# Ranking nanobody variants against a DsrE/DsrF-like protein

The target was a DsrE/DsrF-like family protein from Eubacteriales: MELMKVVFHINEIDKWKTVLANTNNFIKDIGKENVKVEIVANGAAVLIFATSDQNKKNIEIDEISRLSTIGVKINLCKNSLIGFDINDTTLPEYTEVVPSAITKLVKLQMEGYAYIKP

The starting binder was a 125-residue nanobody: EVQLVESGGGLVQAGGSLRLFCAASGFTYPIYLTAWLRQAPGKRREWVAYISSSGLIFYADSVRDRFTISRDNAKNTVSLQMNSLKPEDTAIYFCAAVVGVPGDNDDFREEILHWGQGTQVTVSS

Computed backbone of the complex, before any changes:
């Protein structure tokens, strides 16, 4: 089965609910074994992890964690983390820090990922 | 001309309360979110709480249920009510604001983090 590949781009803290809902709908529509999904966060979107350790009270954090366990890659822009004074060592283990969100987005699109920014 | 000014810090006994205030002035663009960070001696600065322009609120686990962030739009202030204070809450507390600045066109936004000078909170046992 050929994989359907998508990258969701988020750069606003208030858009997480929408991005997570869209991610879930895509996975339900196509089936988790038939997709590759990555989320790339930059700008203020990285602030969802600013108070970070395992925030069980935050529904979005719990949902991000669950999506990572089924294979969704969670990428955080290093430049944004630096700009918001967020310490990488406090980020959840499932996150990947990338040097630049833009570069990651271009690389994924060159690998055949469809780009969606809700 | 852009300023964030913290007030309300001081010395308090463990179990006590303090209320910090952050007054913003000189901003020509909307504040996207306002936050409190703190830095204890010899430690890295950490995010304590933030409130977005849409009302989204986050707290660090270490202060959850003891601290409350709130915004008064009429006074252009954000406050942090700190209850049940512990010696480990001793730190310099900084107000910070994230401002969205338009780029060369309306589709390009830059987010700039502004800082206040900090206010000392000391909790004695």
């Amino acid at each position: 089965m050929e994989l359907m590949k998508v990258v969701f781009h988020i750069n606003e803290i208030d858009k997480w609910k929408t991005v997570l809902a869209n991610t879930n709908n895509f996975i339900k529509d196509i089936g988790k074994e038939n997709v590759k999904v990555e989320i790339v966060a930059n700008g203020a979107a990285v602030l969802i992890f600013a108070t970070s350790d395992q925030n069980k009270k935050n529904i979005e954090i719990d949902e991000i964690s669950r999506l990572s366990t089924i294979g969704v890659k969670i990428n955080l822009c290093k430049n944004s983390l630096i700009g918001f004074d967020i310490n990488d060592t406090t980020l959840p283990e499932y996150t990947e820090v990338v040097p630049s969100a833009i570069t990651k987005l271009v690389k994924l699109q060159m690998e055949g990922y469809a780009y969606i920014k809700p | 001309e852009v300023q964030l000014v913290e007030s309300g810090g001081g010395l308090v006994q463990a179990g006590g309360s303090l209320r910090l205030f952050c007054a913003a002035s000189g901003f020509t663009y909307p504040i996207y979110l306002t936050a409190w960070l703190r830095q204890a001696p010899g430690k890295r600065r950490e995010w304590v709480a933030y409130i977005s322009s849409s009302g989204l609120i986050f707290y660090a686990d270490s202060v959850r249920d003891r601290f409350t962030i709130s915004r008064d739009n009429a006074k252009n202030t954000v406050s942090l009510q700190m209850n049940s204070l512990k010696p480990e809450d001793t730190a310099i507390y900084f107000c910070a604001a994230v401002v969205g600045v338009p780029g060369d066109n309306d589709d390009f936004r830059e987010e700039i983090l502004h800082w206040g000078q900090g206010t000392q909170v000391t909790v004695s046992s």

Residues are numbered sequentially along each chain, not by an antibody scheme. All structures, and every judgment of an edit's effect on binding, were computed rather than measured.

The site had a hydrophobic core, formed by target Ile13, Ala44, Leu47, Ile48 and Phe84, with polar and charged residues around it. Binder Tyr32, Leu33, Trp47 and Tyr50 covered much of this core, and CDR3 lay against target Phe84. At the rim, binder Ser54 hydrogen-bonded to target Asp14, and binder Arg45 formed a salt bridge with target Asp85.

## Tyr59His and Leu113Thr

Together, Tyr59His in CDR2 and Leu113Thr in CDR3 were predicted to be harmful. Binder Tyr59 had grazed target Thr51 and Asn55, while binder Leu113 had rested against target Phe84. The variant could not be placed reliably, so its contacts offered no explanation.

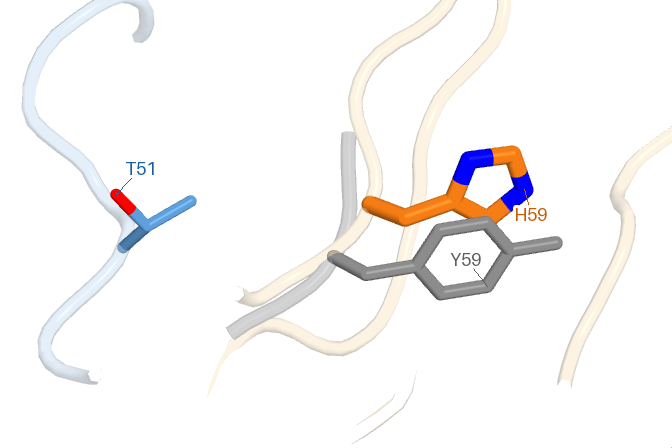
Tyr59His beside target Thr51, with the old side chain in gray, the new one in orange and the target in blue. Each close-up shows one of several predicted models, with close polar atoms joined by dashes; a bond that most other predictions lack is treated as absent in the text.

## Tyr59Val

Tyr59Val was predicted to be harmless. Valine brushed target Thr51 and Asn55 as tyrosine had, suggesting that the ring contributed little, although binder Arg44 lost its hydrogen bond to target Asn87. The starting design was retained.

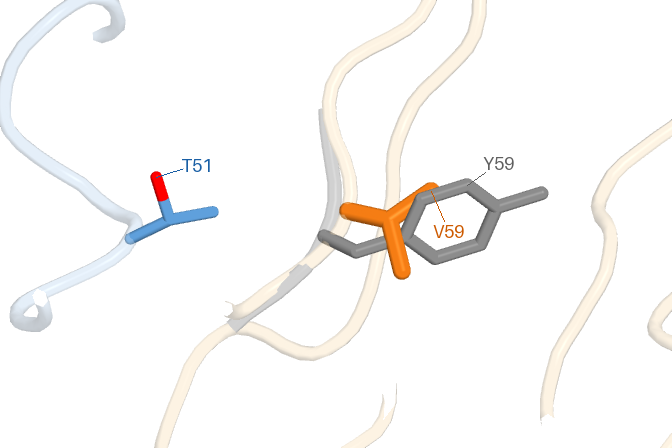
Tyr59Val beside target Thr51.

## Phe58Arg and Leu113Met

Predicted affinity increased with Phe58Arg in CDR2 and Leu113Met in CDR3. Binder Phe58 had lain against target Ile48 and Asn58, whereas arginine hydrogen-bonded to that asparagine and formed a salt bridge with target Glu60. Methionine preserved the contact with target Phe84. Elsewhere, binder Asp107 paired with target Lys117, and binder Phe108 met target Leu105. Neither edit could be credited alone, and both were carried forward.

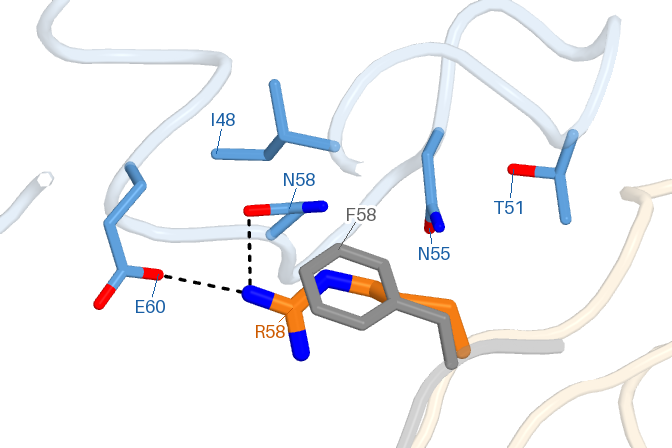
Phe58Arg among target Ile48, Asn58 and Glu60.

## Gly100Arg and Arg109Thr

The CDR3 edits Gly100Arg and Arg109Thr ranked higher than the best design so far. Glycine had made no lasting contact, but binder Arg100 formed a salt bridge with target Glu12. Threonine gave up only the faint contact of binder Arg109 with target Asn42. The new charge pair was a plausible cause, though this variant did not separate the edits. Both were kept.

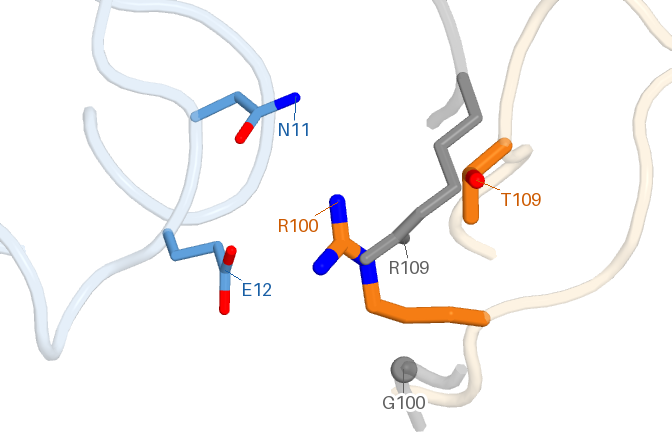
Gly100Arg and Arg109Thr with target Asn11 and Glu12.

## Leu33Trp

Leu33Trp in CDR1 was expected to hurt severely. Leucine had fitted against target Leu47, and no reliable binding mode emerged with tryptophan. Its much larger ring system may not have had room there.

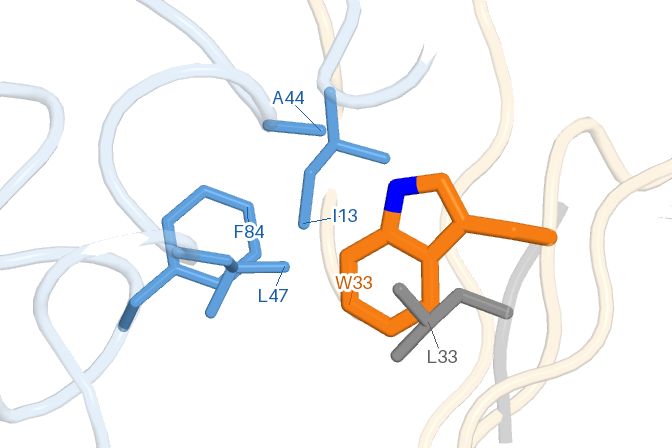
Leu33Trp among target Ile13, Ala44, Leu47 and Phe84.

## Arg58Gly

Arg58Gly was predicted to be helpful and was carried forward. Glycine gave up the salt bridge to target Glu60 and only skimmed target Thr51, while binder Tyr50 lost its contacts with target Leu47.

In exchange, binder Trp47 gained a hydrogen bond to the backbone of target Asp85 and contact with target Ile86, and binder Asp61 gained a backbone hydrogen bond to target Ser52. Removing the side chain may have let the framework settle more favorably, which shows why an edit should be read across the whole interface.

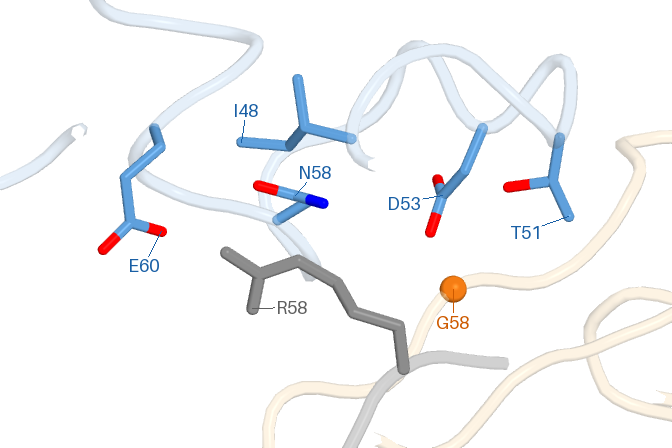
Arg58Gly near target Ile48, Thr51, Asn58 and Glu60.

## Gly58Phe and Arg100Asp

Combining Gly58Phe with Arg100Asp sharply decreased predicted affinity. Phenylalanine again met target Ile48 and Asn58, but the framework contacts gained with glycine disappeared. Aspartate lost the arginine's contacts with target Asn11 and Glu12, and its charge could not complement that glutamate. Either edit could have contributed.

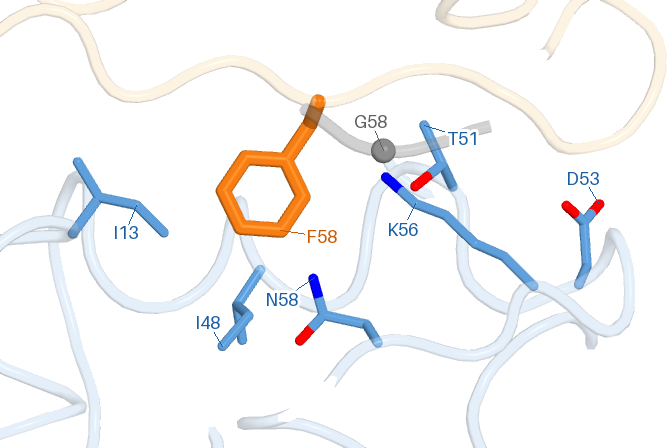
Gly58Phe near target Ile48, Thr51 and Asn58.

## Gly58Asn

Gly58Asn ranked lower than the best design so far. The new side chain made only glancing contact with target Ile48, Thr51 and Asn58. Binder Tyr50 returned to target Leu47, while binder Trp47 and Asp61 again lost their added contacts. Even a modest side chain here seemed to prevent the arrangement that glycine allowed.

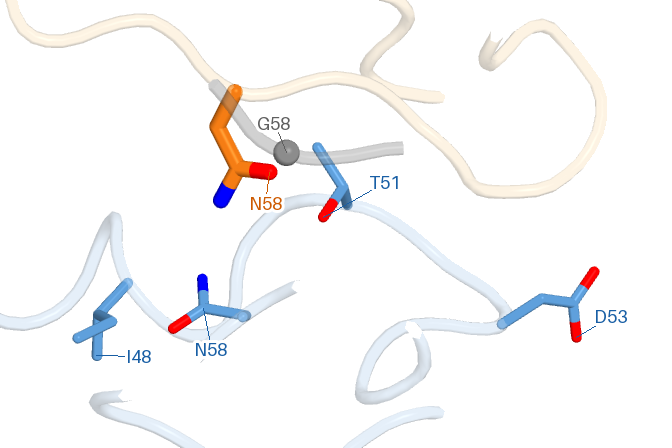
Gly58Asn near target Ile48, Thr51, Asp53 and Asn58.

## Tyr50Ser and Tyr59Thr

The CDR2 pair Tyr50Ser and Tyr59Thr was predicted to be very harmful. Binder Tyr50 had pressed against target Ile13 and Thr51, and binder Tyr59 by now made a backbone hydrogen bond to that threonine. No dependable complex was obtained, leaving the cost of each lost ring unresolved.

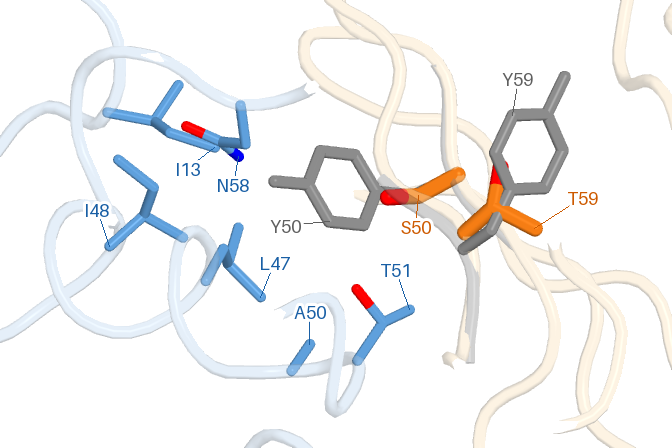
Tyr50Ser and Tyr59Thr, laid onto the earlier design's pose, near target Ile13, Leu47 and Thr51.

## Ser54Ala and Leu56His

Ser54Ala and Leu56His, both in CDR2, were together expected to hurt. Alanine still touched target Asp14 but lacked serine's hydrogen-bonding hydroxyl, and binder Ser52 bonded to that aspartate instead. Histidine replaced leucine against target Ile13, giving a hydrophobic residue a more polar neighbor. The added contacts of binder Trp47 and Asp61 also vanished, so several causes were possible.

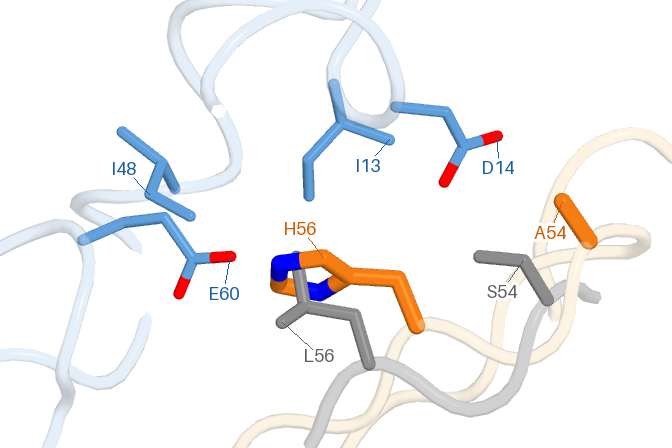
Ser54Ala and Leu56His near target Ile13 and Asp14.

## Tyr50Val and Ser54Lys

The variant with Tyr50Val and Ser54Lys ranked far lower. It removed both the ring that met target Ile13 and Thr51 and the hydroxyl that bonded to target Asp14. Lysine can pair with aspartate in principle, but the binder's placement was too uncertain to show any such pairing.

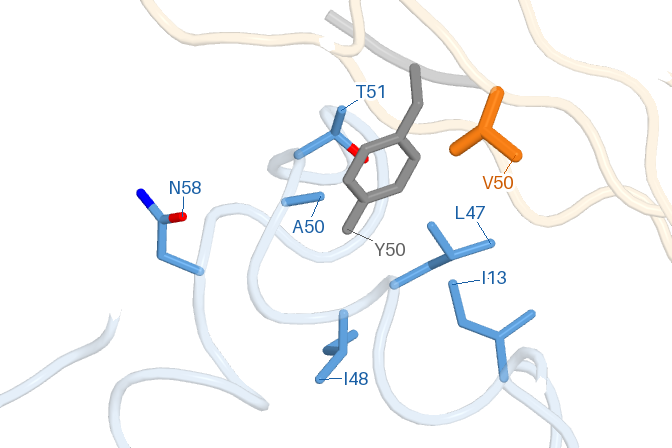
Tyr50Val near target Ile13, Leu47 and Thr51.

## Glu111Leu

With Glu111Leu in CDR3, predicted affinity decreased. Glutamate had lain along target Gly43, Ala44 and Phe84 and hydrogen-bonded to the alanine's backbone. Leucine still met target Ala44 and Phe84, but lost the bond and the glycine contact. Binder Arg100 also loosened its hold on target Asn11 and Glu12, although binder Tyr32 gained a hydrogen bond to the latter.

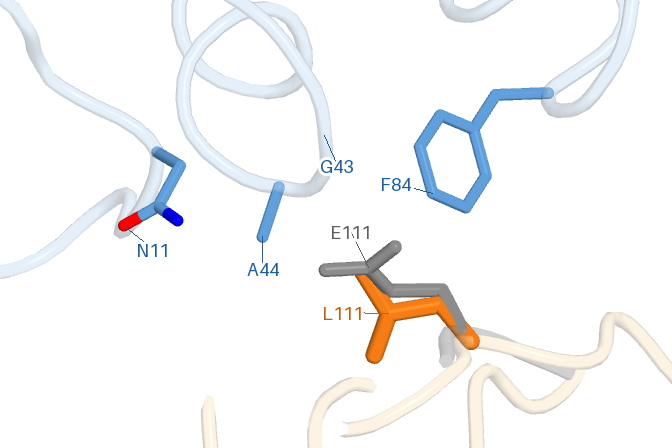
Glu111Leu among target Gly43, Ala44 and Phe84.

## Glu111Phe

Glu111Phe left predicted affinity about the same and was not adopted. Phenylalanine also lacked the hydrogen bond, but it covered target Gly43 as well as Ala44 and Phe84, and binder Phe108 gained contact with target Ile102. Set beside leucine, this suggested that spanning the patch mattered more than charge or hydrogen bonding.

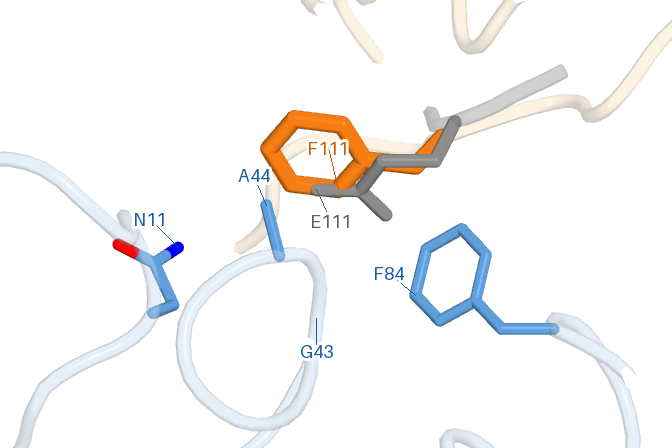
Glu111Phe among target Gly43, Ala44 and Phe84.

## Arg100Thr

Arg100Thr alone was predicted to be very harmful. Arginine had hydrogen-bonded to the backbone of target Asn11 and lain against target Glu12 in a salt bridge. Short, neutral threonine made no persistent contact. This single edit tied a large predicted loss to position 100, probably through both reach and charge.

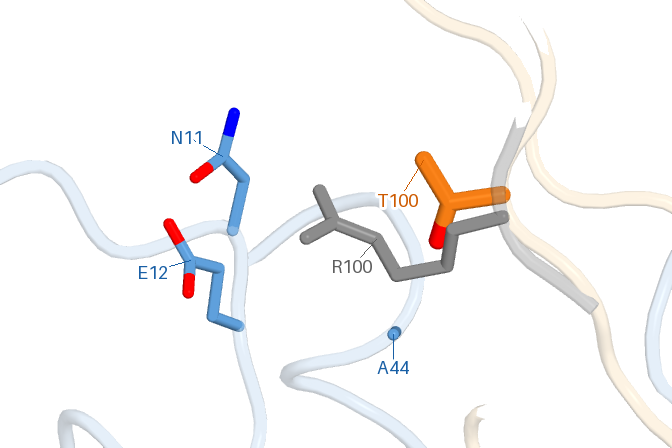
Arg100Thr near target Asn11, Glu12 and Ala44.

## Tyr50Val

On its own, Tyr50Val ranked far below the best design so far. Without the ring against target Ile13 and Thr51, the binder again could not be positioned with confidence. Valine is hydrophobic but was probably too short to fill that space.

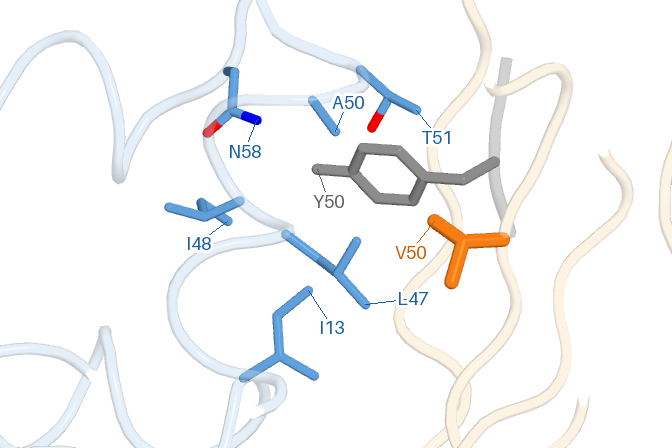
Tyr50Val with target Ile13, Ile48 and Thr51.

## Tyr32Lys and Tyr50Glu

Tyr32Lys in CDR1, combined with Tyr50Glu, was expected to hurt badly. Binder Tyr32 had covered target Ile13 and Ala44 and hydrogen-bonded to the isoleucine's backbone, while binder Tyr50 had met the same isoleucine. Charged groups likely suited this hydrophobic surface poorly, but there was no trustworthy complex to confirm it.

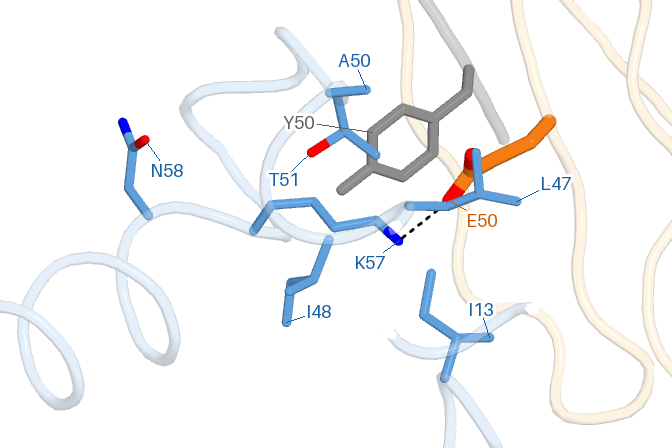
Tyr50Glu near target Ile13, Leu47, Thr51 and Lys57.

## Tyr59Phe and Arg100Gly

Predicted affinity decreased steeply with Tyr59Phe and Arg100Gly. Phenylalanine retained the backbone hydrogen bond to target Thr51, whereas glycine lost all of the arginine's contacts. Binder Tyr32 also came away from target Ile13, and new CDR2 hydrogen bonds to target Asp14 and Ile48 apparently did not compensate. Given Arg100Thr, the missing arginine was the likelier cause.

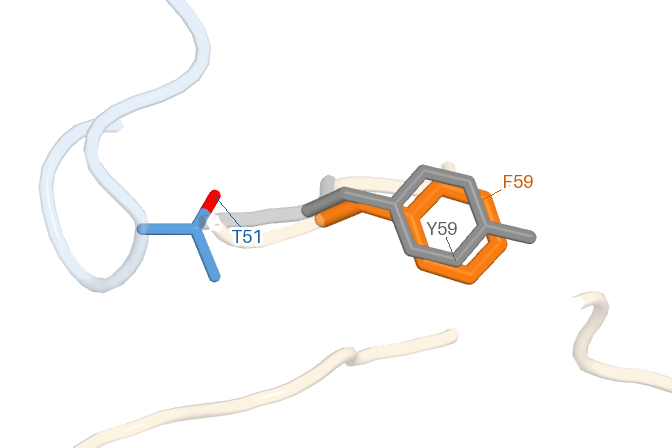
Tyr59Phe beside target Thr51.

## Tyr59Phe and Arg100Tyr

Tyr59Phe with Arg100Tyr ranked far lower. Binder Phe59 held the backbone bond to target Thr51, and binder Tyr100 preserved both the hydrogen bond to target Asn11 and contact with target Glu12, adding target Ala44. It could not form the salt bridge, which pointed to charge as important. That remained an inference, since Tyr59Phe was never tested alone and binder Asp61 and Trp115 also lost contacts.

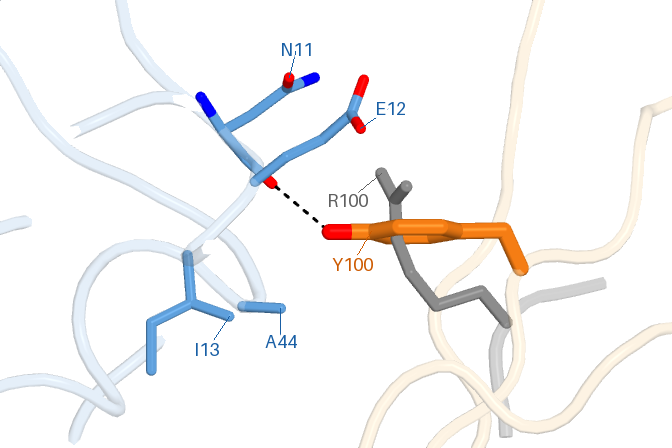
Arg100Tyr near target Asn11, Glu12, Ile13 and Ala44.

## The final design

The best design overall carried Phe58Gly, Gly100Arg, Arg109Thr and Leu113Met. It ranked far higher than the start, and its interface was predicted with confidence.

Its sequence was: EVQLVESGGGLVQAGGSLRLFCAASGFTYPIYLTAWLRQAPGKRREWVAYISSSGLIGYADSVRDRFTISRDNAKNTVSLQMNSLKPEDTAIYFCAAVVRVPGDNDDFTEEIMHWGQGTQVTVSS

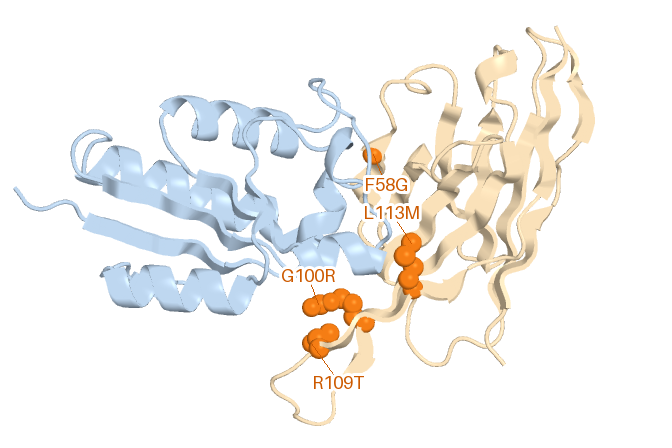
The whole final complex, with the target in pale blue, the binder in pale orange and the side chains that differ from the start as orange spheres.

## What this target wants from a binder

The predictions favored a closely fitted cover for the target's hydrophobic core. Binder Tyr32 and Tyr50 supplied rings against target Ile13, and binder Leu33 fitted against target Leu47. Binder Trp47, Val98 and Met113 gathered around target Phe84. At binder position 111, glutamate or phenylalanine served, each spanning target Gly43, Ala44 and Phe84.

At the rim, the predictions favored arginine at binder position 100, opposite target Glu12, and glycine at binder position 58, apparently to let the framework settle. Binder Ser54 bonded to target Asp14, while binder Arg45, Arg64 and Asp65 paired with target Asp85, Asp53 and Lys57, respectively.

The predictions argued against shrinking binder Tyr50, putting a bulky ring in place of Leu33, restoring a side chain at position 58, using leucine at 111, or exchanging Arg100 for a neutral or acidic residue.